# Side-chain swaps in a minibinder against an archaeal dUTPase

The target is an archaeal dUTPase.

Target sequence: MQREFADTTDLSRYPKDRTGRISALCTAIMHEAVELQATTDWKWWKRPGPFDEAAAREELIDIWHFVVQASLEMGMDPDDVLQEYRRKNAINRDRQKSGY

Starting binder: QARRRERAARRAARSARFKLFRYKKDPKAKKAILRYLKKLKGAAEEILDELSNSPDADDPDTQAEKEDIEFLIAVLEAMIEALESQ

Co-folded model of the target and the binder:
């Protein structure tokens, strides 16, 4: 079940080492963030065009795709991800309370 | 030598990124991602229920954690809907 994603894709050129695969996923995420940004009029010096919501949604889904794939590469199942999410948020709340 | 390995890793990463773009339209990959997100949502819903039924349910820290979990669930619902509509 957890390994079906890798089994369904021809990854013959995909890095064989875990660190290389994580690096590739980071590059993919950065690329998708640039693609998402491109759907906005972030270049304030240019004439704005109509916002393409469908394109923006596709790029956001691509980011999520690679985030989930990266979680799997780190050996994090959904329970692990949830545990880390709760832990990090608790730390962030404590820092905000300390505000000093 | 370390610089040669770093350059090789960067080249491999760029090639793999291109492959991942081509395969993100693969129905089996989409199905696997959907299953992962749905399991994550289910686990979060179980935690939310536990927090809501806790003797500490009115504690400010418990309420803050419930808000974190509710936000996560809302995000996951949006992502699942978006993937299913592709």
């Amino acid at each position: 079940m957890q390994r079906e994603f890798a089994d369904t894709t021809d990854l013959s050129r995909y890095p064989k080492d875990r660190t290389g695969r994580i690096s590739a996923l980071c590059t993919a995420i950065m690329h998708e963030a640039v693609e998402l940004q491109a759907t906005t009029d972030w270049k304030w010096w240019k004439r704005p065009g109509p916002f393409d919501e469908a394109a923006a949604r596709e790029e956001l889904i691509d980011i999520w795709h690679f985030v989930v794939q990266a979680s799997l590469e780190m050996g994090m199942d959904p329970d692990d991800v949830l545990q880390e999410y709760r832990r990090k948020n608790a730390i962030n709340r404590d820092r905000q309370k300390s505000g000093y | 030598q370390a610089r040669r390995r770093e350059r090789a890793a960067r080249r491999a990463a760029r090639s793999a990124r291109f492959k991942l773009f081509r395969y993100k339209k693969d129905p089996k990959a989409k199905k696997a991602i959907l299953r992962y997100l749905k399991k994550l949502k289910g686990a979060a819903e179980e935690i939310l229920d536990e927090l809501s039924n806790s003797p500490d349910a009115d504690d400010p820290d418990t309420q803050a954690e419930k808000e974190d979990i509710e936000f996560l669930i809302a995000v996951l619902e949006a992502m699942i809907e978006a993937l299913e509509s592709q």

All structures and changes in binding described here are computed predictions, not measurements.

## Trial 1: S15E+A78V

Neither Ser15 in the binder's helix 1 nor Ala78 in helix 3 holds a steady target contact. The variant is predicted to engage the target about as strongly as the starting design, which remains the reference. Glu15 and Val78 also find no partner, which may explain the indifference.

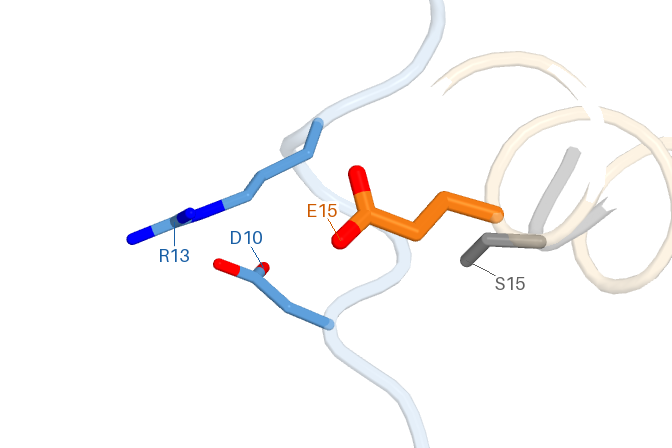
S15E near target Asp10 and Arg13, with the old side chain gray, the new one orange and target residues blue. The close-ups each come from a single predicted structure, whose polar contacts are dashed; the text counts only contacts that most of the models share.

## Trial 2: Y36L+E65Q

Binder Tyr36, in helix 2, lies against target Val68, Leu72, Asp77 and Pro78 and hydrogen-bonds to the backbone of Met76 and Asp77. Binder Glu65, in helix 3, forms a salt bridge with target Arg86. The modelled complex binds far less tightly than the reference, and both swaps are dropped. No reliable pose emerges; losing the ring, the charge or both could be responsible.

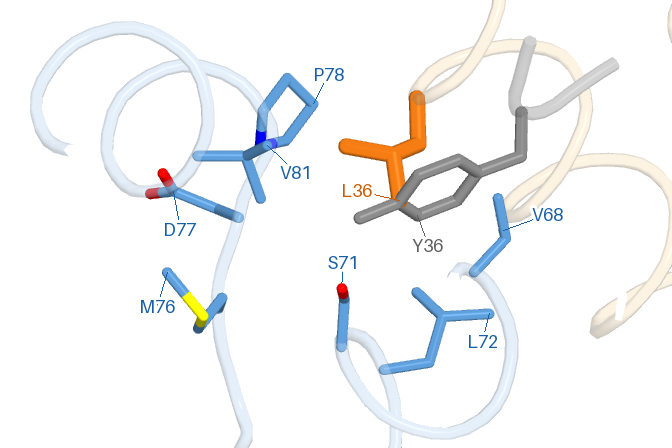
Y36L beside target Val68, Leu72, Met76, Asp77 and Pro78.

## Trial 3: Y36W+M79V

Binder Tyr36 gives way to a larger ring, while Met79, resting on target Ile61 and Trp64 from helix 3, is shortened. The variant is predicted to bind better and becomes the reference. Trp36 gives up the backbone hydrogen bonds but adds packing against target Ser71 and Val81; Val79 keeps only target Trp64. The broad indole plausibly covers this largely nonpolar patch more fully, although neither swap is tested alone.

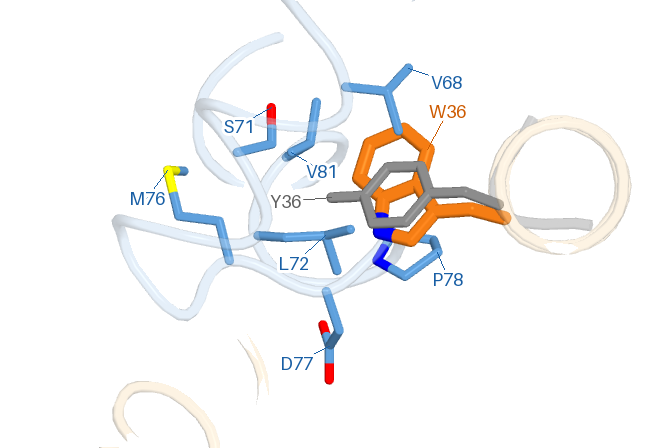
Y36W among target Val68, Ser71, Leu72, Pro78 and Val81.

## Trial 4: I33Q+V79W

Binder Ile33, in helix 2, contacts target His65 and Val68, and Val79 meets target Trp64. In essence, I33Q+V79W pushes predicted binding sharply downward, so the reference stands. Without a dependable pose, the cause is conjecture: glutamine may place an amide where hydrocarbon is needed, or the new indole may crowd target Trp64.

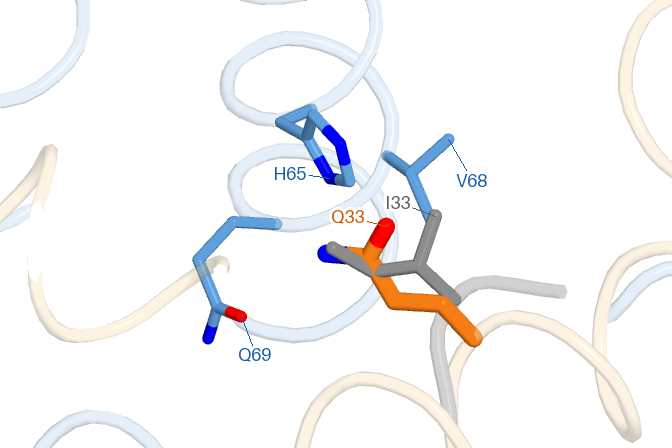
I33Q beside target His65, Val68 and Gln69.

## Trial 5: A16G+I47A

Binder Ala16, in helix 1, grazes target Glu73, while Ile47, in helix 2, leans on target Arg86. For this binder, the pair is predicted to help binding, and it is carried forward. Gly16 has no steady contact, and Ala47 only brushes target Leu82 and Arg86. In the shifted pose, binder Leu40 gains target Val81, while Leu20 leaves target Tyr14, Leu25 and Phe66. Smaller side chains may let the helices settle differently, but the contacts offer no clear explanation.

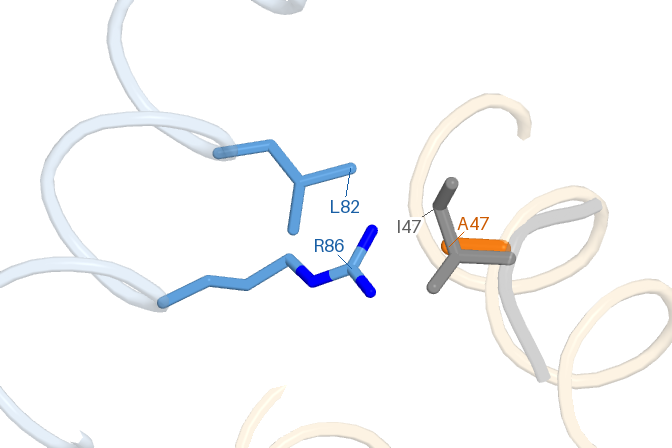
I47A near target Leu82 and Arg86.

## Trial 6: A64H+E65Y

In the binder's helix 3, Ala64 sits against target Arg93, and Glu65 pairs with target Arg86. As far as predicted binding goes, the swaps are strongly detrimental, and neither is kept. His64 still meets that Arg93, which Tyr65 merely skims, and the salt bridge disappears. Lost charge pairing is a likely cause, perhaps compounded by bulk.

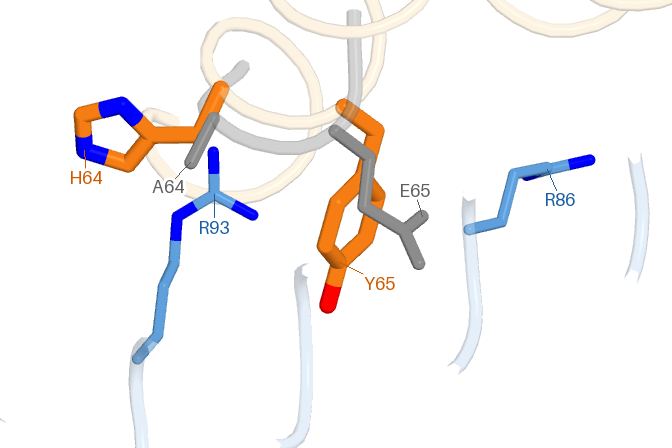
A64H+E65Y facing target Arg86 and Arg93.

## Trial 7: R22F+Y23M+D49A

The binder's loop residues Arg22 and Tyr23 lightly touch target Gln69 and Thr9, respectively; Asp49 in helix 2 has no steady partner. The variant is expected to engage the target about as strongly as the reference, which is retained. Phe22 reaches target Phe5, while Met23 and Ala49 hold no contact. The added aromatic packing apparently brings little net benefit.

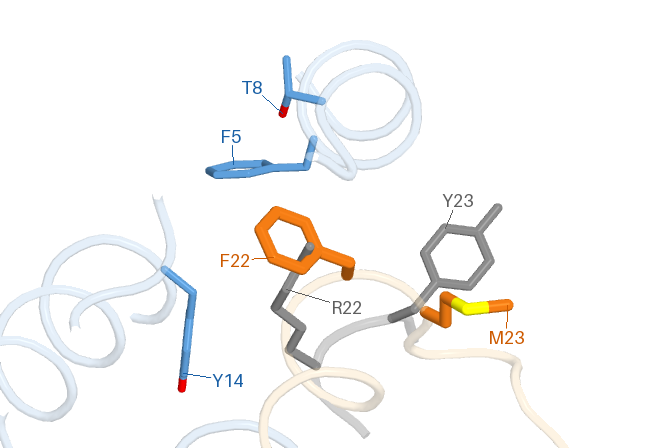
R22F+Y23M near target Phe5, Thr8 and Tyr14, with the old binder laid onto the new pose.

## Trial 8: R11T+A44F

Binder Arg11, in helix 1, touches target Gly75 and forms salt bridges with Asp77 and Asp80. Binder Ala44, in helix 2, just reaches target Leu82. The computed complex binds much less tightly than the reference and is set aside. Thr11 keeps only target Gly75. Phe44 meets target Leu82 and Tyr85, but binder Leu40 loses that Leu82. Either the missing salt bridges or wedging by the new ring could explain the decline.

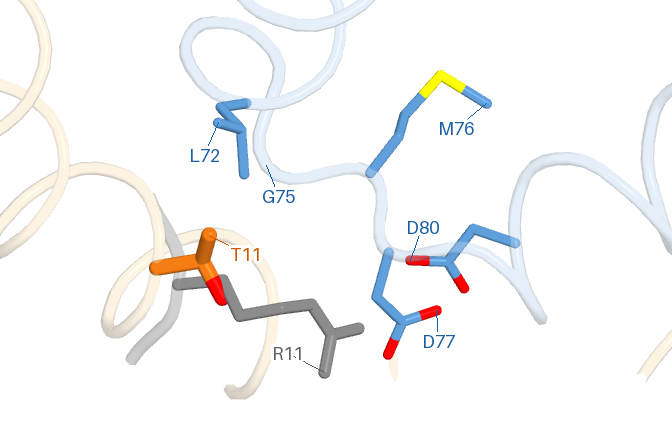
R11T beside target Gly75, Asp77 and Asp80.

## Trial 9: R22L+W36I+E65Q

Binder Arg22 grazes target Gln69, Trp36 spans the target patch from Val68 to Val81, and Glu65 pairs with target Arg86. The variant is predicted to bind worse and is not kept. Leu22 finds target Tyr14, but Ile36 retains only target Val68 and Leu72, and Gln65 reduces the salt bridge to a hydrogen bond. Narrower coverage and lost charge probably outweigh the loop contact.

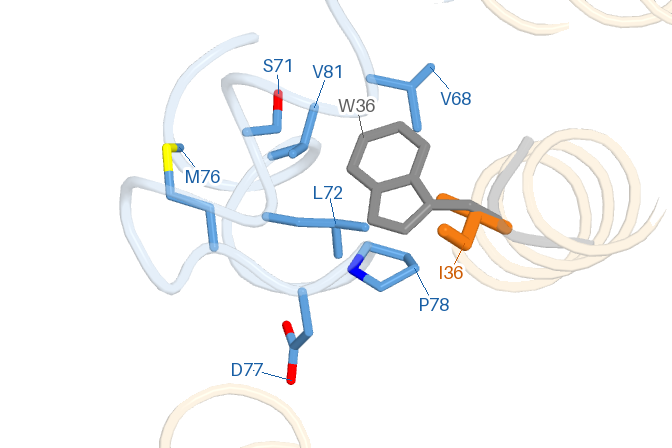
W36I among target Val68, Ser71, Leu72, Pro78 and Val81.

## Trial 10: G16W+A64K+L72W

Binder Gly16 lacks a steady partner; in helix 3, Ala64 meets target Arg93 and Leu72 meets target Tyr85. Overall, these swaps drive predicted binding steeply downward and are discarded. Trp16 reaches target Tyr14 and Gln69, Lys64 stays against target Arg93, and Trp72 adds target Trp64 and a hydrogen bond to Tyr85. However, binder Leu40 loses target Val81 and Leu82, and binder Asp68 loses its backbone hydrogen bond to target Tyr85. Bulk may disturb the fit, and lysine beside arginine may add repulsion.

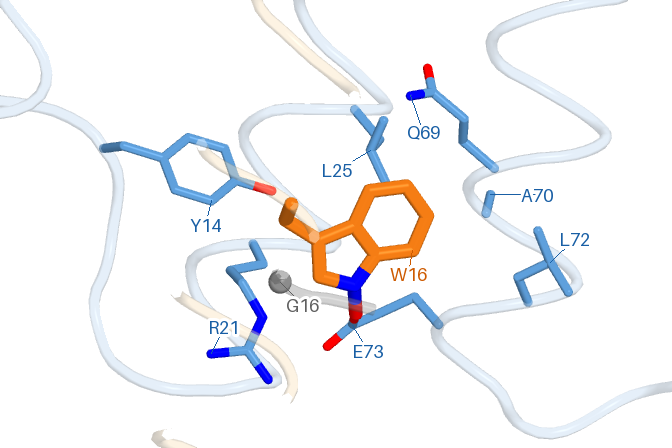
G16W near target Tyr14, Gln69 and Glu73, with the old binder laid onto the new pose.

## Trial 11: R4W+L20V

Binder Arg4, in helix 1, hydrogen-bonds to target Gln83, while loop residue Leu20 currently has no stable contact. For this binder, the pair is roughly neutral in the prediction, leaving the reference unchanged. Trp4 has no partner, and Val20 skims target Tyr14 and Gln69. The lost hydrogen bond seems dispensable.

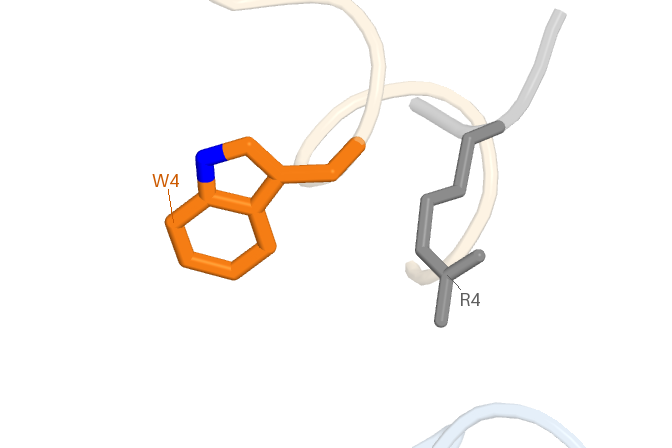
R4W with the old binder laid onto the new pose and no target residue close enough to draw.

## Trial 12: W36L+K39H

Binder Trp36 covers its broad patch, sharing target Pro78 with its helix 2 neighbor Lys39. Where predicted binding is concerned, the swaps are detrimental, and the reference stays. His39 preserves its contact, but Leu36 reaches only target Leu72 and Pro78, and binder Leu37 loses target Val68. As with isoleucine, an aliphatic side chain appears too small to replace the indole.

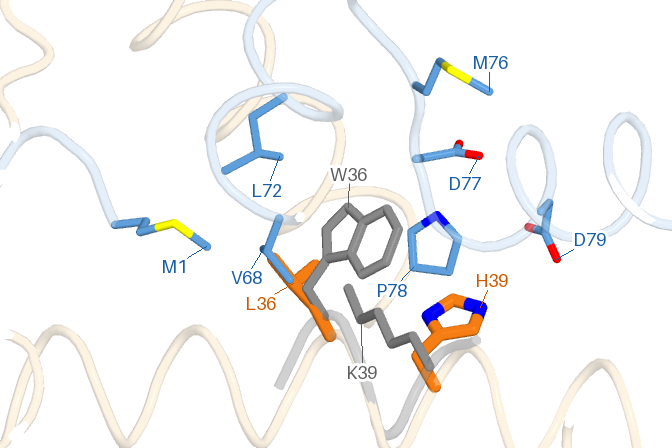
W36L+K39H beside target Val68, Leu72 and Pro78.

## Trial 13: R22I+L72Q

Binder Arg22 brushes target Gln69, and binder Leu72 rests on target Tyr85. The variant is predicted to engage the target far less strongly than the reference and is dropped. Ile22 meets target Tyr14. Gln72 still touches target Tyr85 and hydrogen-bonds to it, yet binder Asp68 loses its backbone bond to that tyrosine. Binder Leu40 and Ala64 also lose target Val81 and Arg93, respectively. The resemblance to trial 10 suggests that leucine at 72 helps seat the surrounding interface.

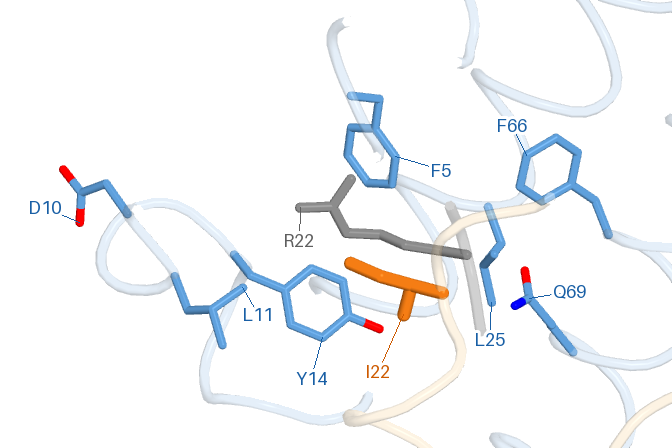
R22I near target Phe5, Tyr14 and Gln69.

## Trial 14: G16L+Y23G

Binder Gly16 has no lasting contact, and Tyr23 only grazes target Thr9. The modelled complex binds about as tightly as the reference, so neither swap is adopted. Leu16 lies against target Tyr14 and Ala24, and Gly23 lightly touches target His65. Extra packing near target Tyr14 again seems to count for little.

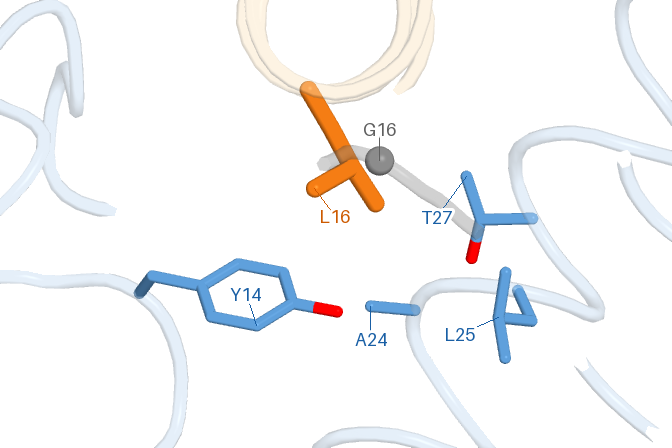
G16L near target Tyr14, Ala24 and Leu25, with the old binder laid onto the new pose.

## Trial 15: E6S+V79T+A82T

Binder Glu6, in helix 1, has no steady partner; in helix 3, Val79 meets target Trp64 and Ala82 meets target Ile61. The variant is predicted to bind better and becomes the reference. Ser6 remains unengaged. Thr79 keeps its packing and adds a hydrogen bond to target Trp64, while Thr82 contacts target Arg57 as well as Ile61. Threonine offers valine's shape with a hydroxyl, and these gains may outweigh binder Trp36 and Leu37 losing target Leu72 and Val68, respectively. No single swap can be credited.

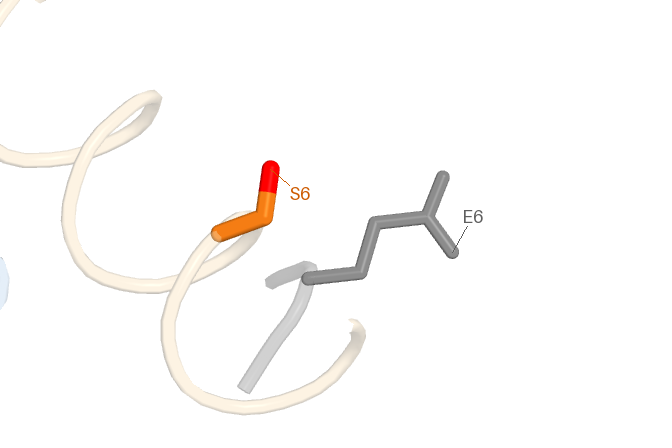
E6S with the old binder laid onto the new pose and no target residue within drawing range.

## Trial 16: S15Y+R22L+D68M

Binder Ser15 is unengaged, and Arg22 now skims target Asp10. Binder Asp68, in helix 3, hydrogen-bonds to target Tyr85 and Asn89 and forms a salt bridge with Arg93. On balance, the swaps push predicted binding downward and are not retained. Tyr15 brushes target Leu72, and Leu22 meets target Leu11 and Tyr14. Met68 preserves the packing and the backbone bond to target Tyr85 but forfeits the other polar links, a likely cost. Binder Thr79 also loses its hydrogen bond.

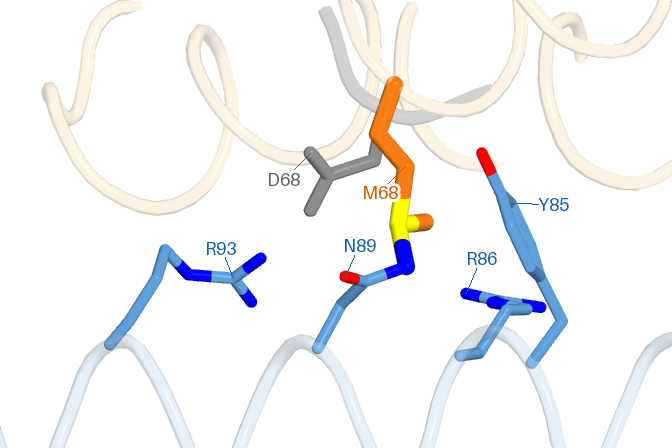
D68M facing target Tyr85, Asn89 and Arg93.

## Trial 17: A12F+L40Q+D61Y

Binder Ala12, in helix 1, lacks a steady contact. Leu40, in helix 2, nestles among target Pro78, Val81 and Leu82, and binder Asp61, in helix 3, pairs with target Lys97. For this binder, the combination is expected to hinder binding greatly, and the reference holds. Phe12 gains target Leu72, but Gln40 keeps only target Pro78, and Tyr61 touches the lysine without a salt bridge. Lost nonpolar packing and lost charge pairing may both contribute.

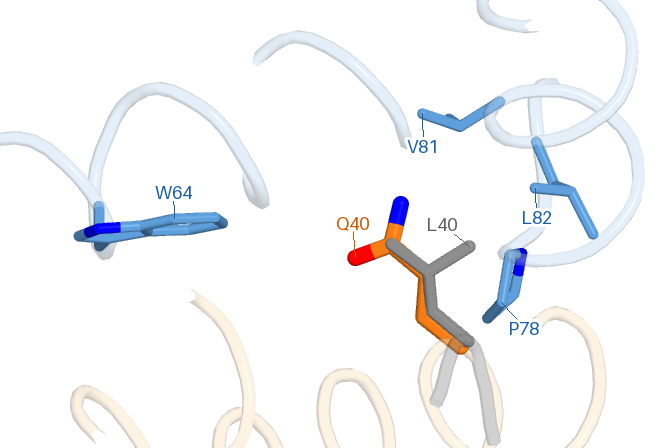
L40Q among target Trp64, Pro78, Val81 and Leu82.

## Trial 18: S15E+L20A

Binder Ser15 has no stable partner, while Leu20 lies against target Tyr14 in the present reference. As far as predicted binding goes, the pair is about neutral and is not adopted. Glu15 stays unengaged, and Ala20 contacts target Gln69 instead, consistent with a tolerant loop position.

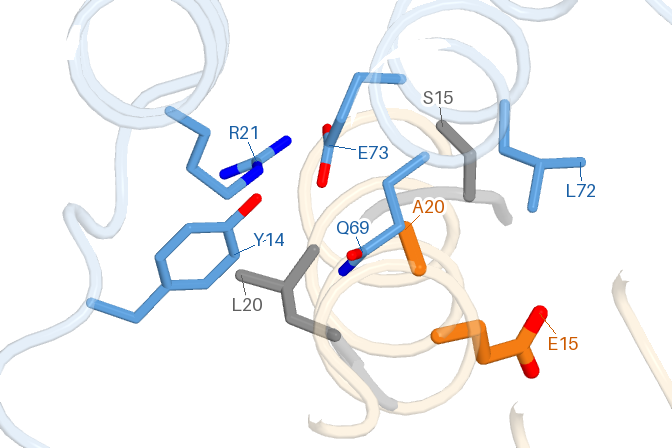
S15E+L20A near target Tyr14, Gln69 and Leu72.

## What the target wants from a binder

The best design is that of trial 15, carrying E6S+A16G+Y36W+I47A+M79T+A82T. It is predicted to bind far better than the starting design, with a confidently modelled interface.

Final binder: QARRRSRAARRAARSGRFKLFRYKKDPKAKKAILRWLKKLKGAAEEALDELSNSPDADDPDTQAEKEDIEFLIAVLEATIETLESQ

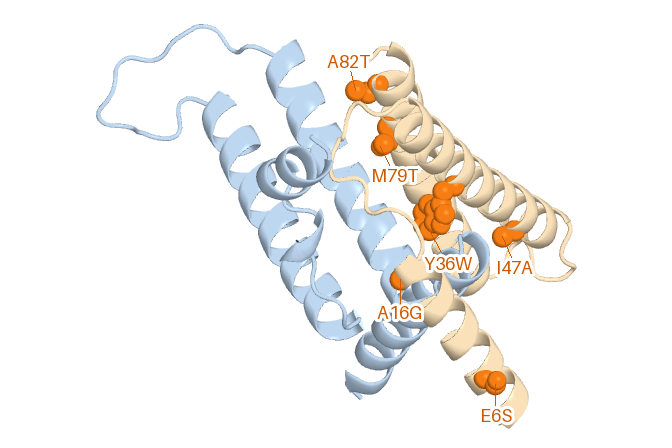
The final complex, with the target pale blue, the binder pale orange and side chains that differ from the start as orange spheres.

Binder helices 2 and 3 carry most of the interface. Because swaps always come in groups, the preferences at single positions are inferences.

On helix 2, the predictions favor nonpolar coverage: a large aromatic at 36, preferably tryptophan, over target Val68, Pro78 and Val81; leucine at 40 against target Pro78, Val81 and Leu82; and isoleucine at 33 against target His65 and Val68. Alanine appears to suit positions 44 and 47.

On helix 3, they favor acidic residues at 61, 65 and 68, opposite target Lys97, Arg86 and Arg93, respectively. Leucine suits 72 against target Tyr85, and compact threonines suit 79 and 82 beside target Trp64 and Ile61.

The predictions disfavor removing those acids or binder Arg11, shrinking 36 to an aliphatic residue, placing glutamine at 33, 40 or 72, and adding bulk at 44, 64, 72 or 79. Binder positions 4, 15, 20, 22 and 23 appear tolerant. New contacts near target Tyr14 bring no evident predicted gain, so the priority is preserving the packing and charge pairing of the two helices.